Target: ribosome-associated translation inhibitor RaiA, from a candidate division WOR-3 bacterium.

Target sequence: MELTITGRHFEVTPHLREYVEKKIKKITRYDHQILEGEIILFQDRAFDVAEGKIHSGHFLVTAIGHGKDMYEAVNDLTDKIIVQLEKHREKAQARRRHAHPEKPGQ

Starting nanobody (both chains numbered sequentially): QVQLVESGGGLAQAGGSLRLSCAASGRTLSTLIMAWFRQPPGKEREFVAAGLGYFTFTYYADSVKGRFTISRDNAKNTVYLQMNSLKPEDTAVYYCAADDAIVVFDDEYLDYWGQGTQVTVSS

The predicted pose of the binder on its target:
């Protein structure tokens, strides 16, 4: 997976970069086809913001995370991406059951 | 809680232009992904365009690239869809939608939807 992390008028320290990389790597547990990601970090008056774009081979997830600091914003971002990946997996499983029903207990 | 109200639909000639508006309330645009979908007559709803909070990332369906532009006005908390070079196949009810996260090109997982505005393009 290729990951780009950019700060907009915000310094991305080595510790924060490593944290973002670690959190985004955990997303691969939910989708093994993730090819690339782009994360934009910046501050808004009320909160820190993390915007994300995650490209899987079949679809694209985009999300916004917020927090009182950037670590919290990144946590919020990754949680929202995971929720969307789980919903997408459930949709794909439902289509398989409709077109090719699975046996009980499998 | 987010409320979305679309406006700006109507009748246009092929080759013409329209600008749709989506006024958001309850949350600022910077905290939302804003998207446009459309439902042509007798067809399923389809993705048109989306933009993240500060529109750092924007996305367009292939059928509208180069003709439609998503934009925003933070002072009015409003998102626009500028539709140029209109074609009869652009005829649809256009919906504004919002969420904290989306799968681009997918309409099943957005929490907030507007009422829709009709766009009709005559040949």

All structures and outcomes below are unverified predictions from a structural model, not measurements.

## Round 1: G53->L, D106->P

In terms of predicted binding, G53->L with D106->P was a large step backward from the starting design, which remained the reference. The variant could not be placed reliably on the target. Binder G53 in CDR2 had grazed target E51 and I64, perhaps leaving little room for leucine, and proline could not replace the salt bridge from CDR3 residue D106 to target K91.

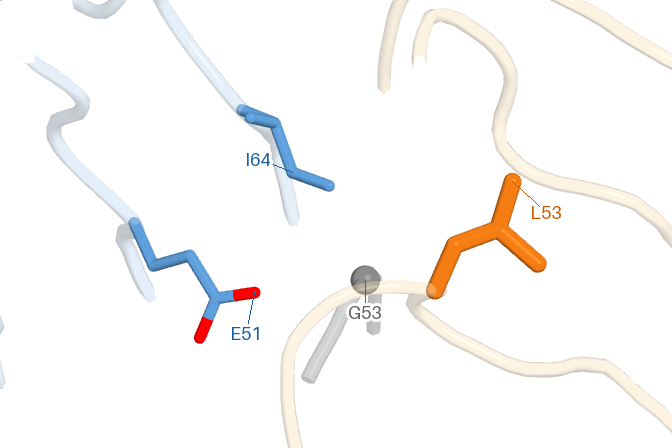
G53->L beside target E51 and I64, with the old side chain gray, the new one orange and target residues blue. These views use one predicted model apiece and draw its polar contacts as dashes; the discussion ignores those that don't recur across predictions.

## Round 2: A101->I, Y109->E

With A101->I and Y109->E, the modelled bond with the target was weaker than in the reference, and no dependable pose emerged. In CDR3, A101 had nestled against target A63, K80 and Q84, where isoleucine may have been too bulky. Glutamate removed the ring that binder Y109 had laid against target K87 and K91.

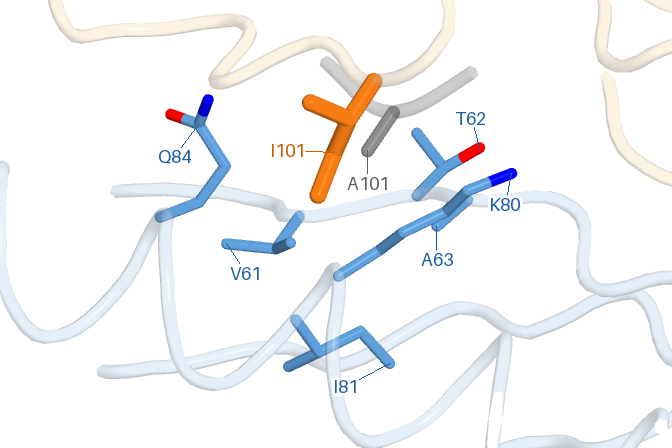
A101->I among target T62, A63, K80 and Q84.

## Round 3: I33->F, Y109->L

Predicted summary for I33->F with Y109->L: a setback. The binding position was again uncertain. In CDR1, I33 had rested on target strand residues T62, A63 and I64, a fit that phenylalanine might crowd. Leucine kept binder position 109 hydrophobic but lacked a flat face for the target's lysine chains.

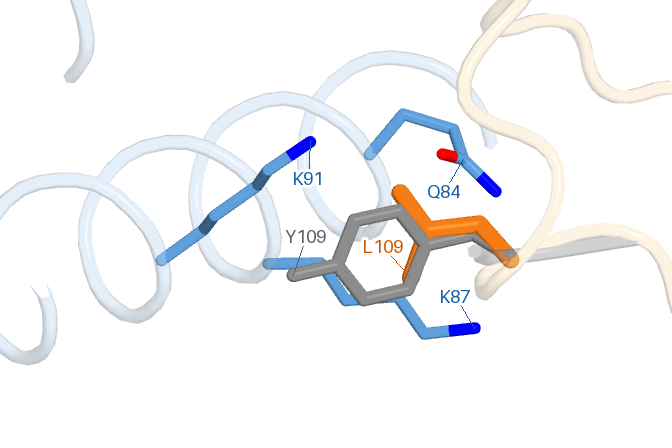
Y109->L near target Q84, K87 and K91, with the variant laid onto the earlier pose.

## Round 4: D99->E, E108->L

The affinity of the D99->E, E108->L variant was estimated to be lower than that of the reference. Binder position 99 merely traded a glancing contact with target Q84 for one with K87. Binder E108 had lain against target K91, whereas leucine found no lasting partner, suggesting that an acid suited the spot better.

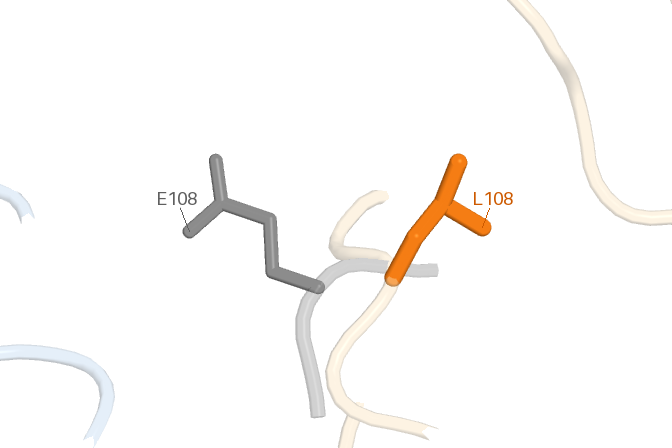
E108->L, with the old binder laid onto the new pose and no target residue near enough to draw.

## Round 5: T56->S, I102->A

T56->S with I102->A: a better binder by prediction, and the new reference. In CDR2, S56 lost threonine's hydrogen bond to target R8 but kept those contacts it had with I40 and E51, adding packing and a backbone hydrogen bond to E51. Binder A102 retained the backbone pairing with target T62, while binder V104 took over packing against that residue. Smaller side chains may have let the loops settle closer, though neither edit was tested alone.

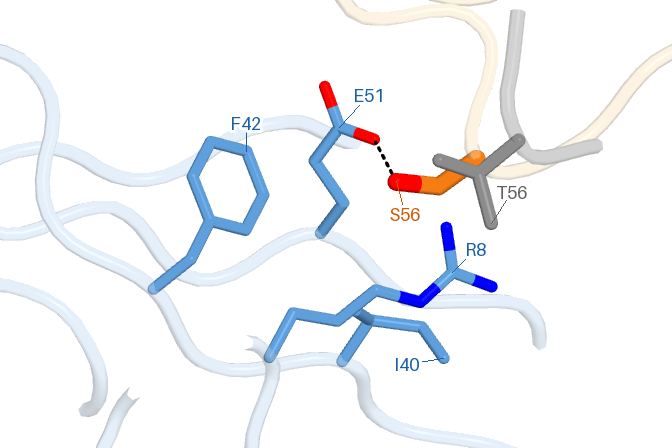
T56->S beside target R8, I40, F42 and E51.

## Round 6: A101->S, A102->N

For computed binding, A101->S with A102->N fell far behind the reference. No trustworthy pose was found. Both edits put polar groups into the CDR3 stretch that had followed target T62 and A63, where they may have shed water without finding partners. Alanine had now fared better at binder position 101 than either a larger or a more polar residue, though always in combined edits.

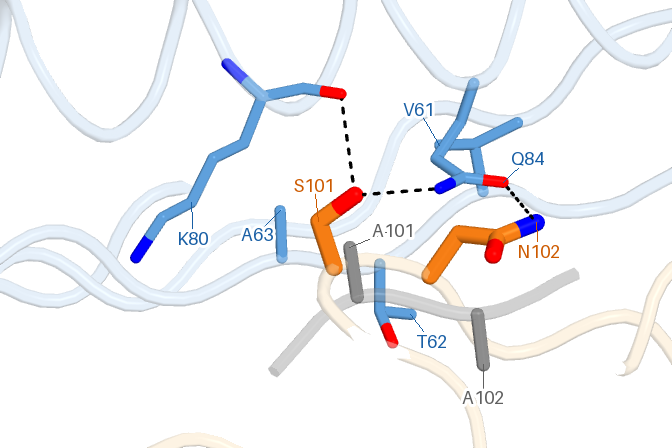
A101->S and A102->N near target T62, A63, K80 and Q84.

## Round 7: S56->N, F57->Y, Y109->W

In the S56->N, F57->Y, Y109->W variant, the bond with the target was predicted to be weaker than in the reference. Binder N56 reached target R8 but lost the packing and backbone hydrogen bond to E51. Binder Y57 still covered target E38, I40 and K53 but left E51 and G52. In CDR3, W109 kept target K87 and K91 while losing H88. Each larger side chain seemed to fit its site less closely.

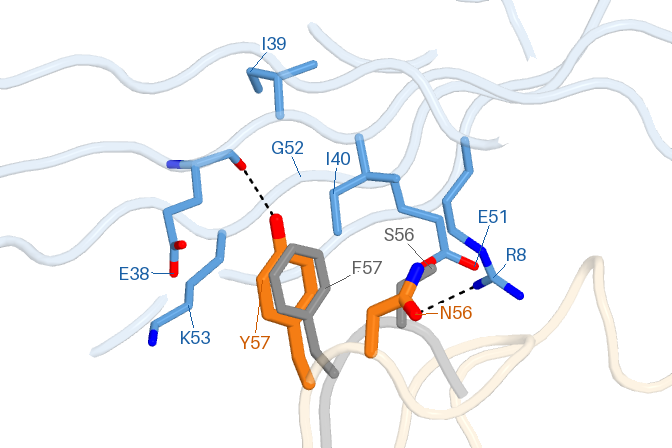
S56->N and F57->Y against target R8, E38, I40, E51, G52 and K53.

## Round 8: E108->D, Y109->K

Summary for E108->D with Y109->K: a computed setback. The salt bridge from binder position 108 to target K91 disappeared. Binder K109 only brushed K91, where tyrosine had covered target K87, H88 and K91, and its positive charge was probably unwelcome among those lysines. Farther along CDR3, D100 lost its backbone pairing with target I64.

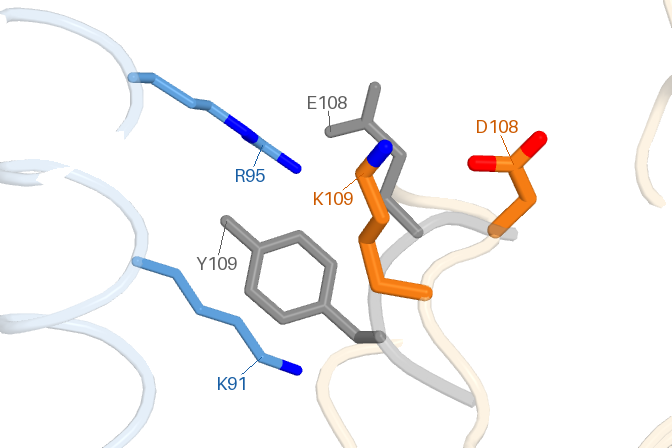
E108->D and Y109->K near target K91 and R95, with the old binder laid onto the new pose.

## Round 9: S30->Q, A102->N

The estimated affinity of the S30->Q, A102->N variant fell below that of the reference. Little changed locally: Q30 in CDR1 still skimmed target I64 and H66, and binder N102 kept the backbone bond to target T62. Elsewhere, binder S56 stopped packing on target I40 and E51 and binder Y59 lost its hydrogen bond to T62, although binder D106 gained a salt bridge to target K91. The contacts at the edited sites did not explain the result.

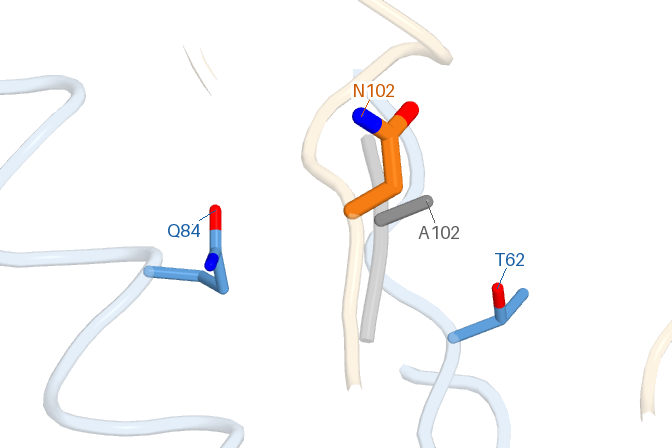
A102->N beside target T62 and Q84.

## Round 10: G53->V, Y54->H

G53->V with Y54->H: a worse binder than the reference in the model. Binder V53 gained packing on target F42 and a backbone hydrogen bond to E51. However, binder H54 reached target I40 and F42 while giving up tyrosine's contacts with D44 and V49, and binder S56 lost its packing and backbone bond. A side chain at position 53 may have shifted the CDR2 turn.

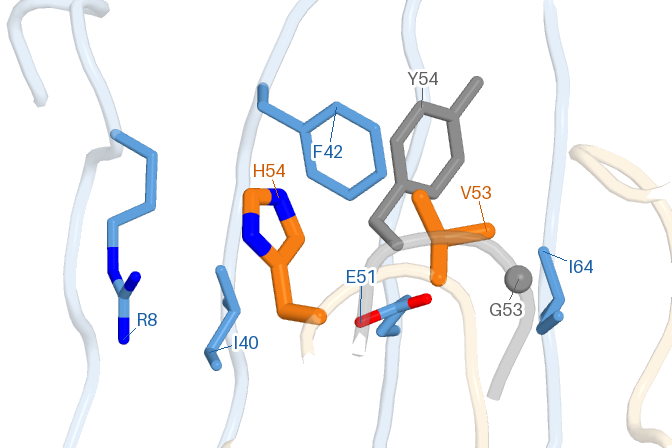
G53->V and Y54->H near target I40, F42, E51 and I64, with the old binder laid onto the new pose.

## Round 11: L52->T, F55->E

In terms of predicted binding, L52->T with F55->E was an improvement and became the reference. Binder L52 had packed against target E51, T62 and I64. Threonine covered less surface but hydrogen-bonded to E51, and the backbone of binder G53 now did too. Binder E55 hardly reached the target, replacing a phenylalanine that had no stable contact. Better polar pairing around E51 plausibly outweighed the loss of binder D100's bonds to target I64 and K80.

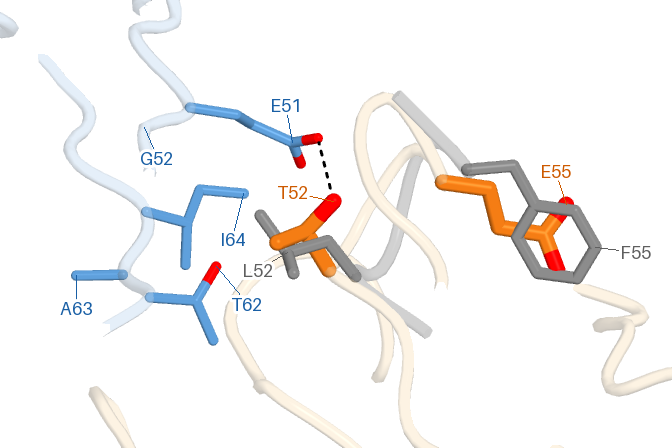
L52->T and F55->E near target E51, T62 and I64.

## Round 12: G53->E, Y54->H

With G53->E and Y54->H, the expected bond with the target was weaker than in the reference. Binder E53 lost glycine's backbone hydrogen bond to target E51 and brought a like charge near it. Binder H54 touched target R8, I40 and F42 but abandoned D44, V49 and I64, while binder S56 lost its hold on R8 and I40. As with valine, the turn appeared to accommodate a side chain at 53 poorly.

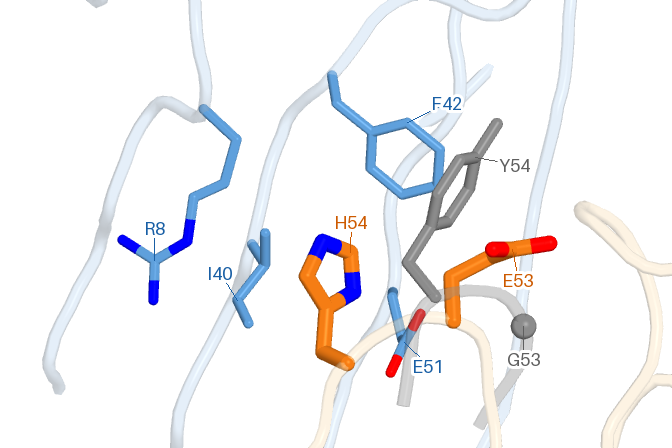
G53->E and Y54->H near target R8, I40, F42 and E51, with the old binder laid onto the new pose.

## Round 13: Y54->G, D107->P, L110->Y

Predicted summary for Y54->G, D107->P and L110->Y: an improvement, carried forward as the reference. Binder G54 surrendered all of tyrosine's packing, yet its backbone hydrogen-bonded to target R8 as well as E51. Binder T52 reached target I64, and binder D100 recovered its bonds to I64 and K80. Glycine's flexibility may have helped seat the turn. P107 and Y110 made no persistent target contact, like their predecessors, but could have contributed by shaping CDR3.

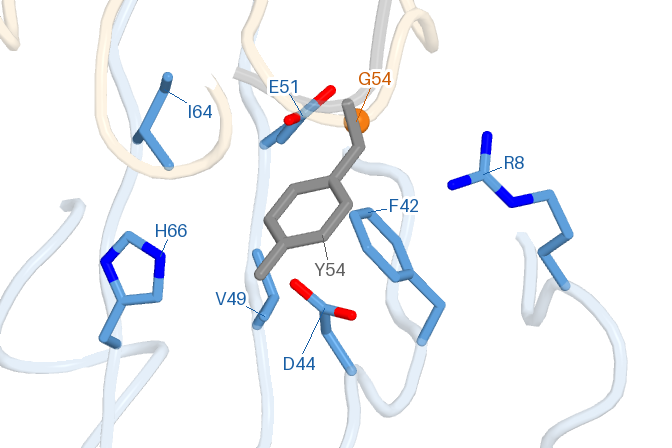
Y54->G near target R8, F42, D44, V49, E51 and I64.

## Round 14: A102->I, V104->L

The A102->I, V104->L variant's affinity was estimated to be lower than that of the reference. Binder I102 packed on target T62 again, while binder L104 kept target L60 but lost valine's contact with T62. Both backbone pairings survived, and binder D106 even gained a salt bridge to target K91. The contacts offered no clear cause, though the smaller pair may have suited the strand better.

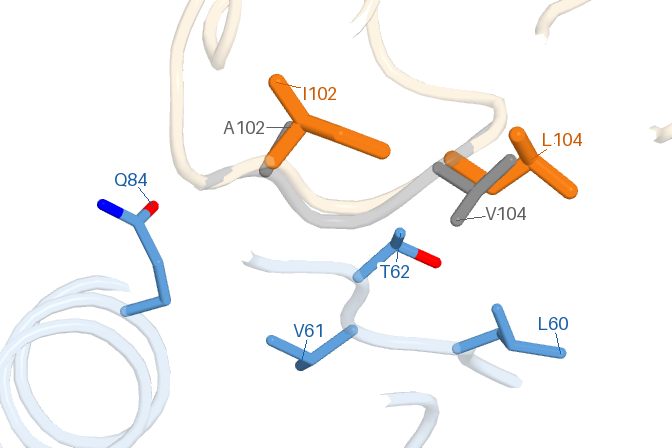
A102->I and V104->L along target L60, V61 and T62.

## Round 15: E108->D, Y109->F

E108->D with Y109->F: a better predicted binder, adopted as the reference. Binder F109 lost tyrosine's hydrogen bond to the backbone of target H88 but still covered K87, H88 and K91, so the ring seemed to matter more than the hydroxyl. Binder D108 kept the salt bridge to K91, without glutamate's backbone hydrogen bond, and binder D106 formed one too. The contrast with round 8 suggested that D108's value depended on its neighbor.

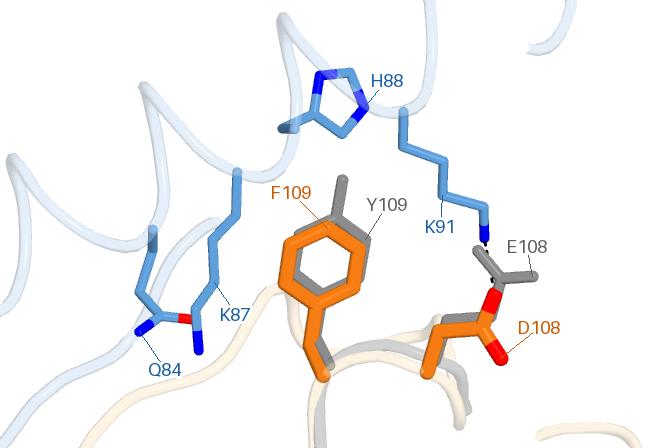
E108->D and Y109->F against target Q84, K87, H88 and K91.

## Round 16: G54->K, E55->R, V104->F

For modelled binding, G54->K, E55->R and V104->F together were a large step backward from the reference. No convincing pose remained. The CDR2 edits placed positive charges near target R8, to which binder G54 had bonded. Phenylalanine may also have crowded the site where binder V104 had met target L60 and T62.

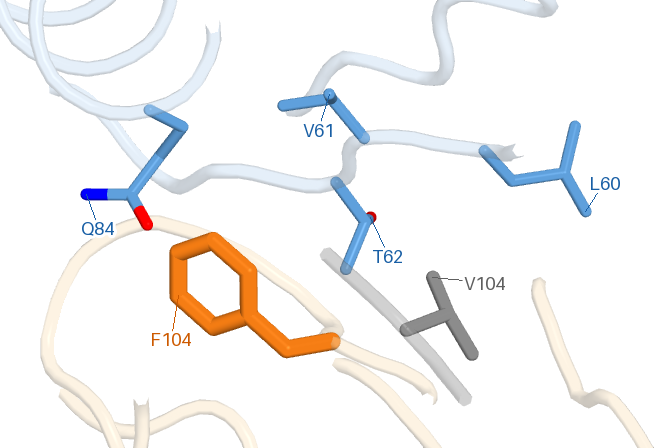
V104->F near target L60, V61 and T62, with the variant laid onto the earlier pose.

## Round 17: T52->A, G54->S

In the T52->A, G54->S variant, the computed bond with the target was weaker than in the reference. Binder A52 lost threonine's hydrogen bond to target E51 and its packing on E51 and I64. Binder S54 still bonded to target R8 and E51 and added contact with F42, but binder G53 and S56 lost their backbone bonds to E51. The network around that glutamate appeared to have loosened.

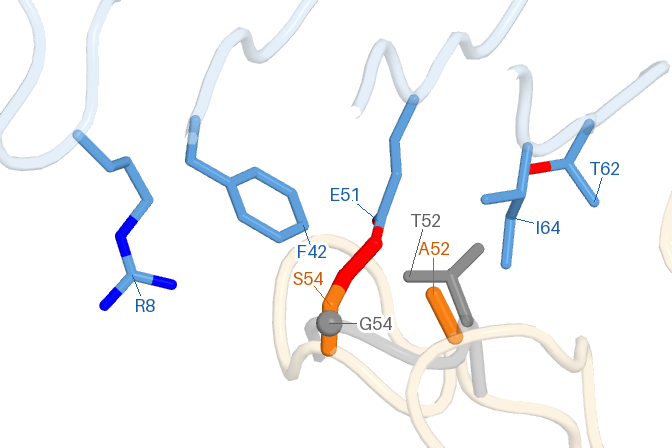
T52->A and G54->S near target R8, F42, E51 and I64.

## The final design

The round 15 design was the best overall, predicted to bind far better than the start, with a confidently modelled interface. It carried L52->T, Y54->G, F55->E, T56->S, I102->A, D107->P, E108->D, Y109->F and L110->Y.

Final sequence: QVQLVESGGGLAQAGGSLRLSCAASGRTLSTLIMAWFRQPPGKEREFVAAGTGGESFTYYADSVKGRFTISRDNAKNTVYLQMNSLKPEDTAVYYCAADDAAVVFDPDFYDYWGQGTQVTVSS

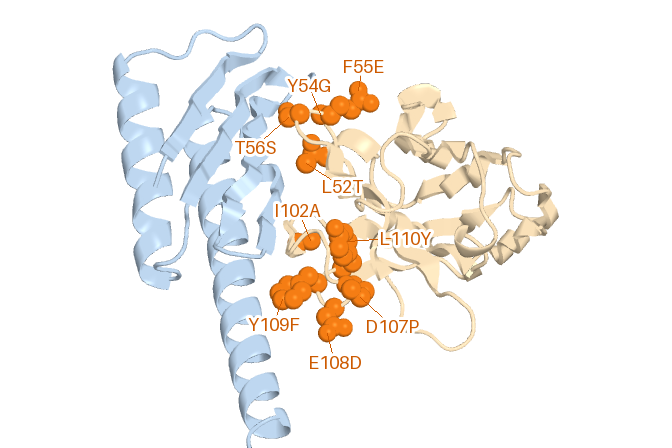
The final complex, with the target pale blue, the binder pale orange and side chains that differ from the start as orange spheres.

## What the target wants

The predictions favored a compact CDR2 turn, with T52, G53, G54 and S56 hydrogen-bonding to target E51, and G54 and S56 also to R8. Beside it, binder F57 and Y59 spread aromatic rings over the target's strands around I40, K53, L60 and T62, and binder I33 covered T62 and I64.

In CDR3, they favored backbone pairing of D100, A102 and V104 with target I64, T62 and L60, with alanines at 101 and 102 and valine at 104. The target's basic helix was best met by acids, binder D100 for K80 and D106 and D108 for K91, and by phenylalanine at binder position 109 across K87, H88 and K91.

The models disfavored variants with any tested side chain at binder position 53, bulkier or more polar residues at 101, 102 or 104, positive charges facing target R8 or K91, and non-aromatic residues or tryptophan at 109. Because edits were always combined, these preferences remain inferences.